The target is a gelsolin-like domain-containing protein from the Onchocercidae, a family of parasitic roundworms. Its site lies mostly on beta strands, where greasy residues such as M18, F27, F41 and F77 sit among polar neighbors, with loops at the edges.

The target sequence, which may be one domain of the protein: MCSHQAEFVVAKHVVGFMSIVMDGCIFIWIGRRKRLDTLCFAQHFREMNLIESPNSNHLIDNFTIKLNKLFPDRQVFFSSDLCIEDMSFWNELLQAVKNYVSKNEEIFGVN

The starting design, a helical minibinder of 76 residues: MEKEIDKYEKQVDKILKKAEKEGKGSEEFIKQISALPKSNNFKNLIDVLKLFYSEKEVEKVKKIIRKLAEKLLEND

A model of the two together, with the target as the first chain:
């Protein structure tokens, strides 16, 4: 089990990234304020929100499924404090995560 | 205190009702969620989250997930 932190610049937003890689499970947080405002769980490409807040939106649910497609063999937790309703932001964020994972294969256990 | 407990229970009830309406309640998926509070992965996750997030935020995660699991186990 290990944790890693990074910072991304996505569509002029600066966001923090944190991951916790466990045996058969990965937790990812993306945000600005170190808050756990939302929490979504996905496995086998099904998702369920476990924590909702006024900041919740359907883009977070969809993003969590896309993270599960990136880690199809794992349970995925995604948490955020972002209130961004722009679909292009979330698409670009996913690309940034994919690029980070591909450049850090040893951390995420992907080949 | 009693209002805080009602807040989490109402949140959990809303979440479960939405999941049922959307058809997300496969037996296998529900079993995975109900087992979370006792899993080593969840316990380890909580321990690591305490290093990076406030005690209040971490306690929110713990309490909501435990209540979700309790309600799921009551429903079969």
């Amino acid at each position: 089990m290990c944790s890693h932190q990074a910072e991304f610049v996505v569509a002029k937003h600066v966001v923090g990234f944190m991951s916790i890689v466990m045996d058969g499970c990965i937790f990812i947080w993306i945000g600005r304020r170190k808050r756990l405002d939302t929490l979504c769980f996905a496995q086998h490409f099904r998702e369920m929100n476990l924590i909702e807040s006024p900041n919740s939106n359907h883009l977070i649910d969809n993003f969590t499924i896309k993270l599960n497609k990136l880690f199809p063999d794992r349970q995925v937790f995604f948490s955020s404090d972002l209130c961004i309703e722009d679909m292009s932001f979330w698409n670009e964020l996913l690309q940034a995560v994919k690029n980070y994972v591909s450049k850090n294969e040893e951390i995420f256990g992907v080949n | 205190m009693e209002k805080e407990i009602d807040k989490y229970e109402k949140q959990v009830d809303k979440i479960l009702k939405k999941a049922e309406k959307e058809g997300k309640g496969s037996e296998e998926f529900i079993k995975q969620i109900s087992a979370l509070p006792k899993s080593n992965n969840f316990k380890n996750l909580i321990d690591v989250l305490k290093l990076f997030y406030s005690e209040k935020e971490v306690e929110k995660v713990k309490k909501i997930i435990r209540k979700l699991a309790e309600k799921l186990l009551e429903n079969d």

Every structure and outcome here is a model's prediction, not a laboratory measurement. Each mutant changes the best binder so far, called the template, and is compared with it.

## Mutant 1

Do I33F, N44F and L45I weaken or strengthen association with the target? They are predicted to weaken it greatly. In the template, I33 on helix 2 rests against the target's F41 and M48, while N44 and L45 on helix 3 meet its M1, M22 and F27. Extra bulk or altered branching could spoil that fit, but the mutant has no reliable pose to inspect.

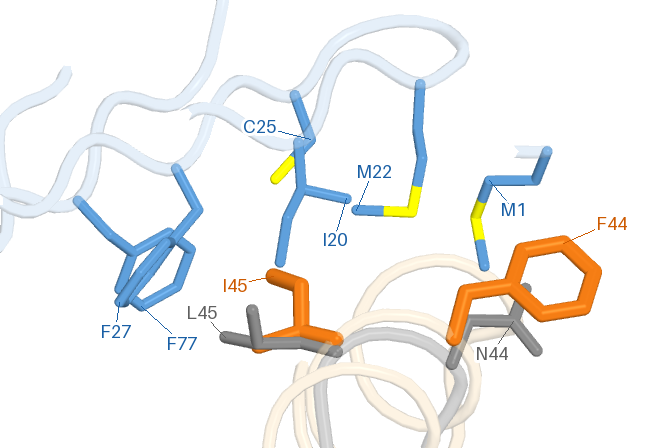
L45I and N44F near the target's M1, M22 and F27, with old side chains gray, new ones orange and target residues blue. Dashes in these pictures mark polar contacts in a single prediction; the text counts only contacts that most of the models share.

## Mutant 2

Are L16V, L36F and K60G expected to enhance or reduce affinity? They are expected to reduce it sharply. The binder's L16 only grazes the target's M48, its L36 leans on F77, and its K60 hydrogen-bonds to the target backbone. Glycine removes that side chain and may loosen helix 4, though without a trustworthy pose no change can be singled out.

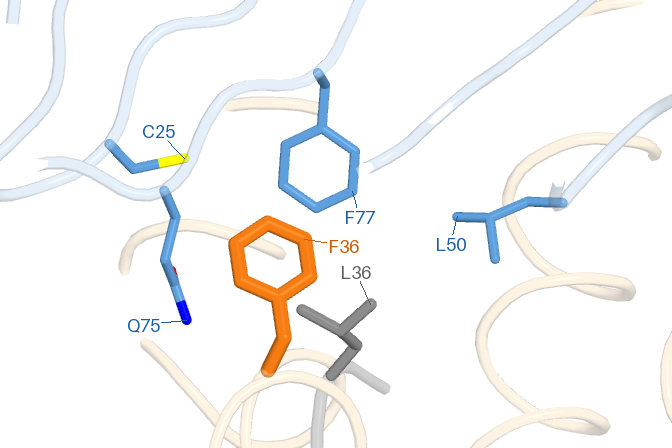
L36F beside the target's C25, Q75 and F77.

## Mutant 3

How would L16I, F29S and L45I change engagement with the target? Predicted engagement becomes far weaker, and the binder's placement is uncertain. F29 on helix 2 normally covers the target's F41, R46, E47 and M48. Serine is too small to cover that patch, which is one possible cause among three changes.

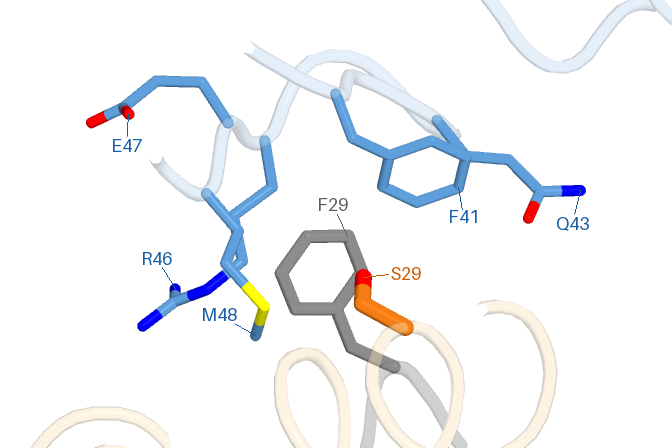
F29S facing the target's F41, R46, E47 and M48.

## Mutant 4

Good or bad for binding: E28Q, F29E and E57D? Very bad, the model predicts, with no convincing pose. The template's E28 just brushes the target's H44, and F29's ring gives way to a charge. On helix 4, E57 hydrogen-bonds to the backbone of the target's L36, which a shorter aspartate might not reach. Their separate effects are unknown.

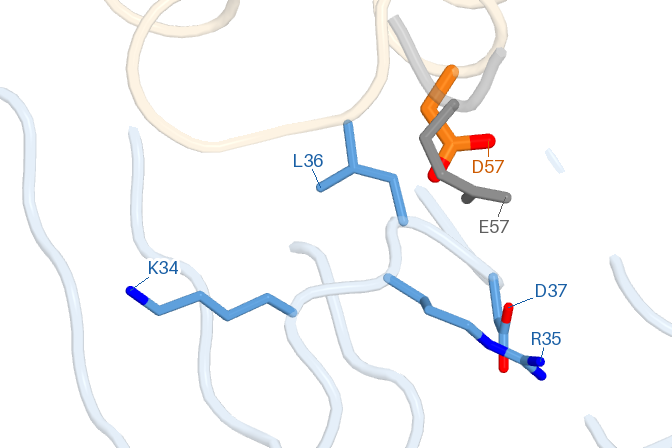
E57D near the target's R35, L36 and D37.

## Mutant 5

How do Q32S, L36F and Y53F alter the interaction? The predicted interaction is enhanced, and this mutant becomes the template. On helix 2, S32 hydrogen-bonds to the target's Q43 as well as Q75, and F36 reaches C25 in addition to F77. In the loop after helix 3, F53 keeps tyrosine's contacts with the target's M18, W29, K34 and L36. That largely greasy patch may prefer a ring without a hydroxyl, but the three changes share the credit.

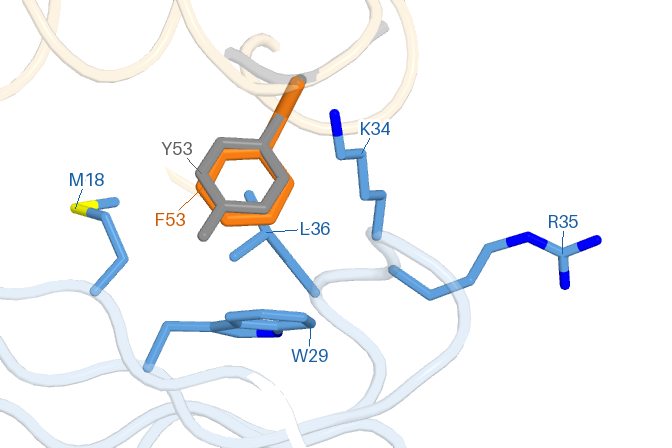
Y53F among the target's M18, W29, K34 and L36.

## Mutant 6

Weaker or stronger: the binder with I33L? Neither, by prediction, so the template stays. Leucine keeps the contact with the target's F41 and loses the one with F77. A greasy side chain of the same size seems to serve about as well.

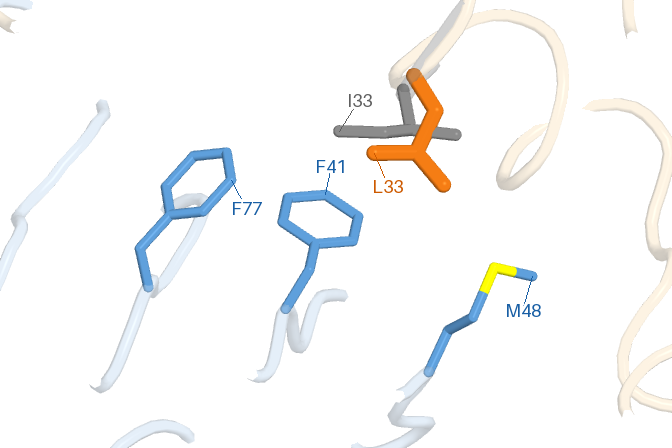
I33L beside the target's F41 and F77.

## Mutant 7

Do K14P, F53P and I65V weaken or strengthen association? They weaken it severely in the prediction, leaving no dependable pose. The template's K14 forms a salt bridge with the target's E52, F53 lies against M18 and W29, and I65 is only lightly engaged. The prolines are plausible culprits, since they remove both the charge and the ring, and one risks kinking helix 1.

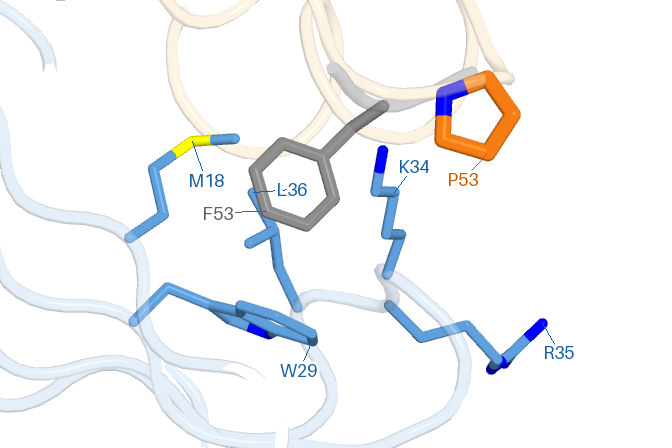
F53P near the target's M18, W29 and L36.

## Mutant 8

Is F52Y expected to enhance or reduce affinity? It is expected to do neither. At the end of helix 3, tyrosine preserves the ring's contacts with the target's Q5 and M18 and adds a hydrogen bond to S3. That bond may do little more than replace one with water.

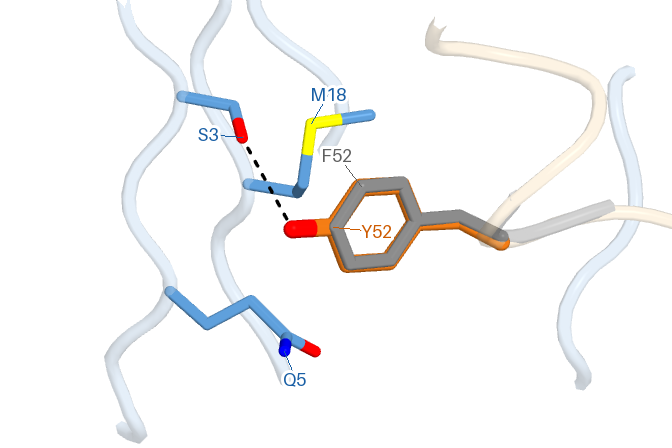
F52Y with the target's S3, Q5 and M18.

## Mutant 9

How would I64L change engagement? It weakens predicted engagement. Both side chains sit on helix 4 against the target's L50 and I51, so the contacts do not explain the loss. Leucine's different branching may fit less snugly.

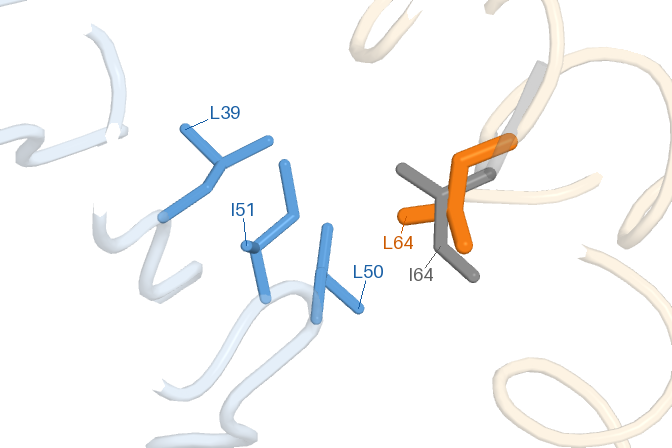
I64L against the target's L50 and I51.

## Mutant 10

Good or bad for binding: Q11A, N41I and F53Y? The prediction is very bad, and the model cannot settle on a pose. The template's Q11 skims the target's L50 and E52, while N41 hydrogen-bonds to the backbone of D23, something isoleucine's side chain cannot do. F53Y also restores the hydroxyl beside the target's W29. Any of these could contribute.

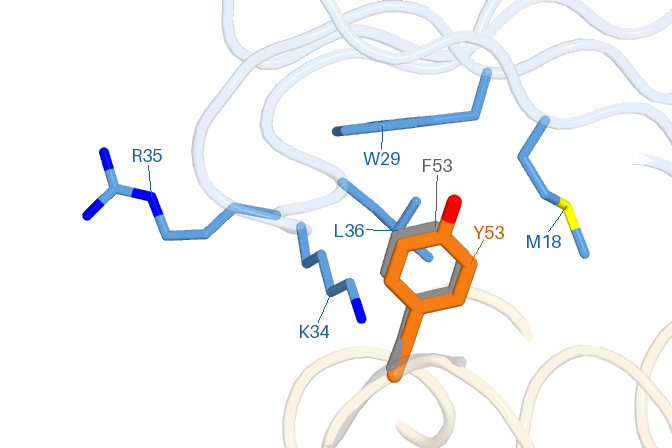
F53Y near the target's M18, W29 and L36.

## Mutant 11

How does V61S alter the interaction? The predicted interaction is diminished. Valine on helix 4 nestles against the target's L36 and L39, whereas serine only grazes L36 and I51. Some helix 2 contacts also disappear. A small polar group probably leaves those target leucines poorly covered.

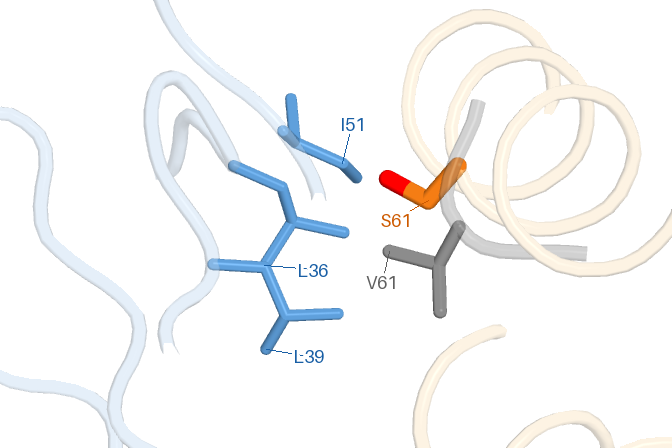
V61S beside the target's L36, L39 and I51.

## Mutant 12

Weaker or stronger: the binder with Q11R, G25A and F29E? Neither, as modelled. R11 gains hydrogen bonds to the target's N49 and L50 and a salt bridge with E52, while A25 makes only glancing contact. E29 gives up the target's F41 and M48 for a hydrogen bond to H44 and a salt bridge with R46. Polar gains may offset the lost packing. F29E, also present in mutant 4, is evidently tolerable in some settings.

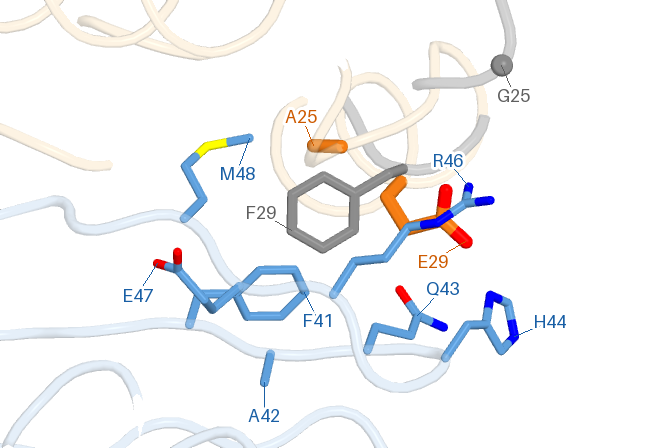
F29E and G25A near the target's H44, R46 and M48.

## Mutant 13

Do L45F, F52Y and F53L weaken or strengthen association? They are predicted to weaken it greatly. F45 adds a contact with the target's I20, and Y52 again bonds to S3, but L53 loses M18 and W29. Since F52Y alone is neutral, suspicion falls on the missing ring at 53 or the added bulk at 45.

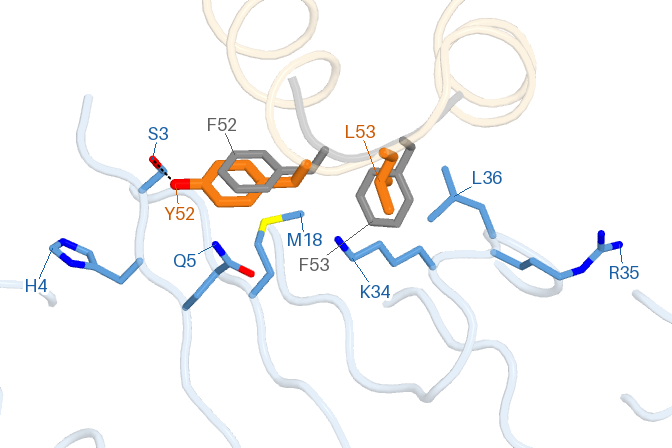
F52Y and F53L near the target's S3, M18 and L36.

## Mutant 14

Is F53Y alone expected to enhance or reduce affinity? It is expected to reduce it sharply. Tyrosine leaves the target's M18 and W29, contacts R35 and hydrogen-bonds to S79. The hydroxyl seems to draw the ring off its greasy patch, and the binder's L45 also loses M22. This suggests that Y53F matters in mutant 5, although the starting design's tyrosine does reach the patch, so context counts.

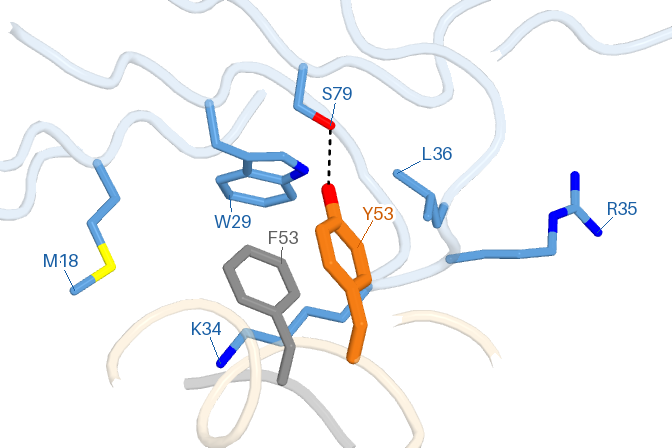
F53Y among the target's M18, W29, R35 and S79.

## Mutant 15

How would I33S change engagement? Predicted engagement falls steeply. Isoleucine presses against the target's F41 and F77, while serine merely brushes F41 and Q75. Given that leucine is tolerated here, those target rings appear to need a medium-sized greasy partner.

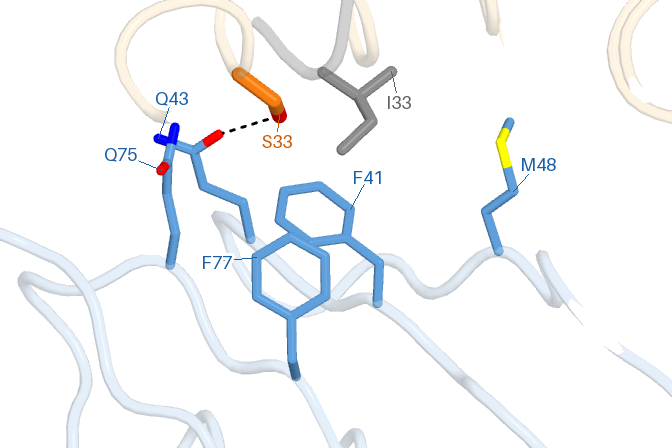
I33S near the target's F41, Q75 and F77.

## Mutant 16

Good or bad for binding: Q11N, G25W and I64V? Neither, the model says. N11 hydrogen-bonds to the backbone of the target's L50. W25, replacing a glycine with no lasting contact, lies on M48 and bonds to E47's backbone. V64 retains the target's L50 and I51, but the binder's F29 loses E47. The new contacts bring no net gain, perhaps because they mask a cost.

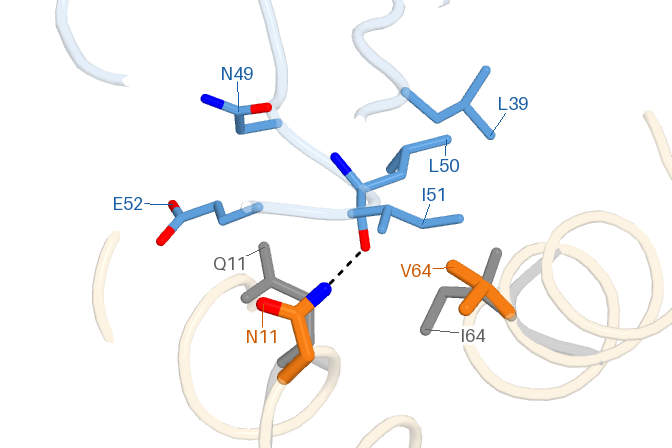
I64V and Q11N around the target's L50, I51 and E52.

## Mutant 17

How does I65E alter the interaction? It leaves the predicted interaction about the same. Isoleucine on helix 4 only skims the target's L39, L50 and F77, and glutamate makes no stable contact. Other contacts reshuffle, but this position seems peripheral enough to accept a charge.

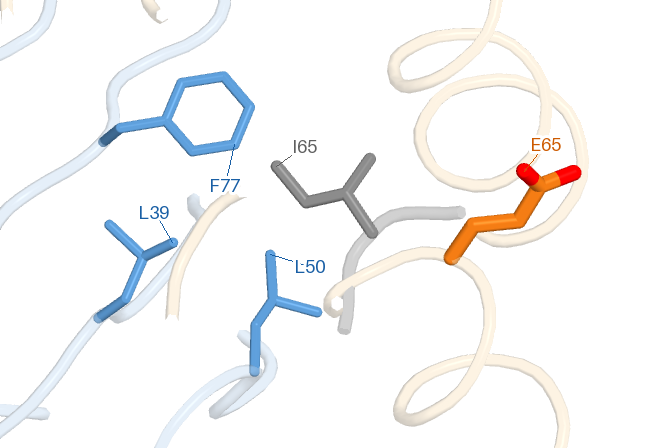
I65E near the target's L39, L50 and F77.

## Mutant 18

Weaker or stronger: the binder with F29L, I33L and L51E? Stronger, by prediction, and this becomes the template. L29 keeps all of phenylalanine's target partners, and L33 reaches L50 as well as F41 and F77. Position 51 stays out of contact, while the binder's K60 gains a salt bridge with the target's D37. Since I33L alone is neutral, the two leucines may fit better as a pair, though L51E could help indirectly.

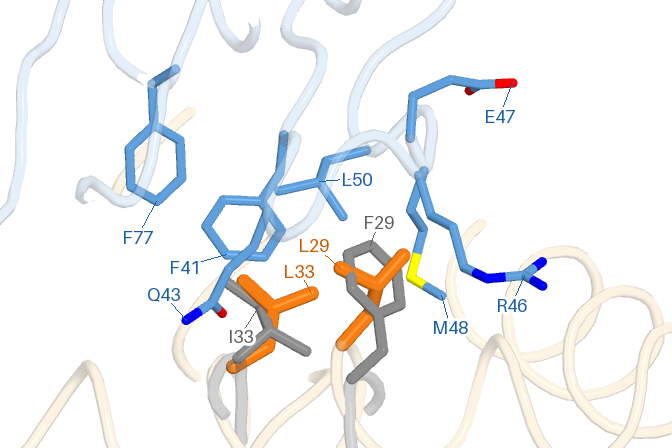
F29L and I33L against the target's F41, M48, L50 and F77.

## Mutant 19

Does I30L weaken or strengthen association? It is predicted to strengthen it, and the change is kept. Both side chains touch the target's M48, and the binder's F36 loses C25, so the contacts offer no explanation. Leucine's greater preference for helices may steady helix 2.

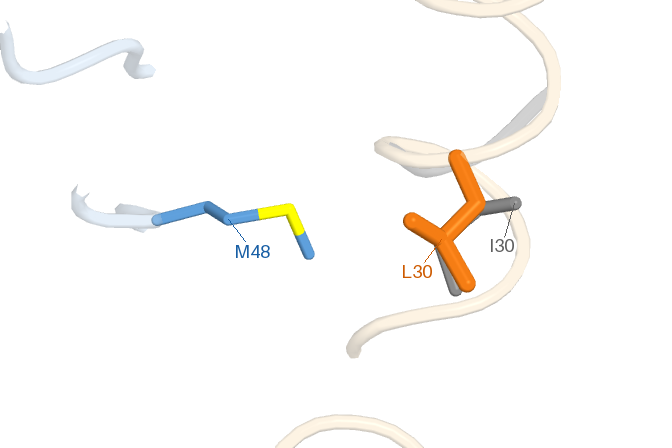
I30L beside the target's M48.

## What the target wants

The best design is mutant 19, which carries F29L, I30L, Q32S, I33L, L36F, L51E and Y53F. Its modelled interface is confident, and it is predicted to bind far better than the starting design.

Its sequence: MEKEIDKYEKQVDKILKKAEKEGKGSEELLKSLSAFPKSNNFKNLIDVLKEFFSEKEVEKVKKIIRKLAEKLLEND

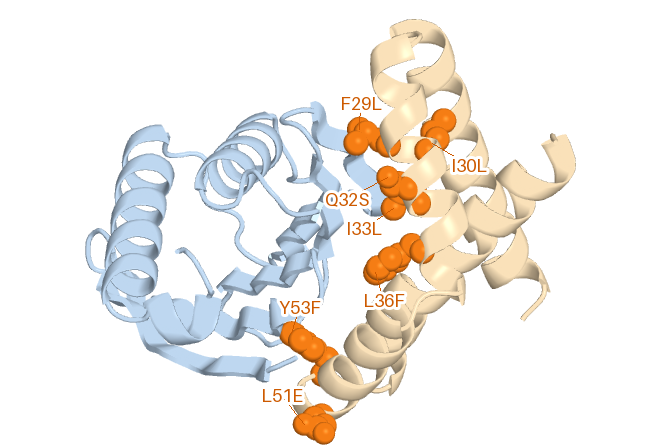
The final complex, with the target pale blue, the binder pale orange and side chains that differ from the start as orange spheres.

The predictions favor greasy side chains of the right shape over the target's hydrophobic patches. On binder helix 2, that means leucines at 29, 30 and 33 and phenylalanine at 36, together covering the target's F41, M48, L50 and F77. Binder position 53 prefers phenylalanine against the target's M18 and W29, while 52 accepts phenylalanine or tyrosine. On helix 4, the favored residues are V61 and I64, facing the target's L36, L39 and I51.

The binder's L45, V48 and L49 cover the target's I20, M22 and F27, though none is tested alone. Its K14 and K60 form salt bridges with the target's E52 and D37, and its N41 and E57 bond to the target backbone.

The predictions argue against serine at binder positions 33 or 61, tyrosine at 53 and leucine at 64, and less directly against the prolines. Extra polar bonds from 11, 25 or 52 bring no net predicted gain in these mutants, so well-fitted nonpolar packing looks like the first priority.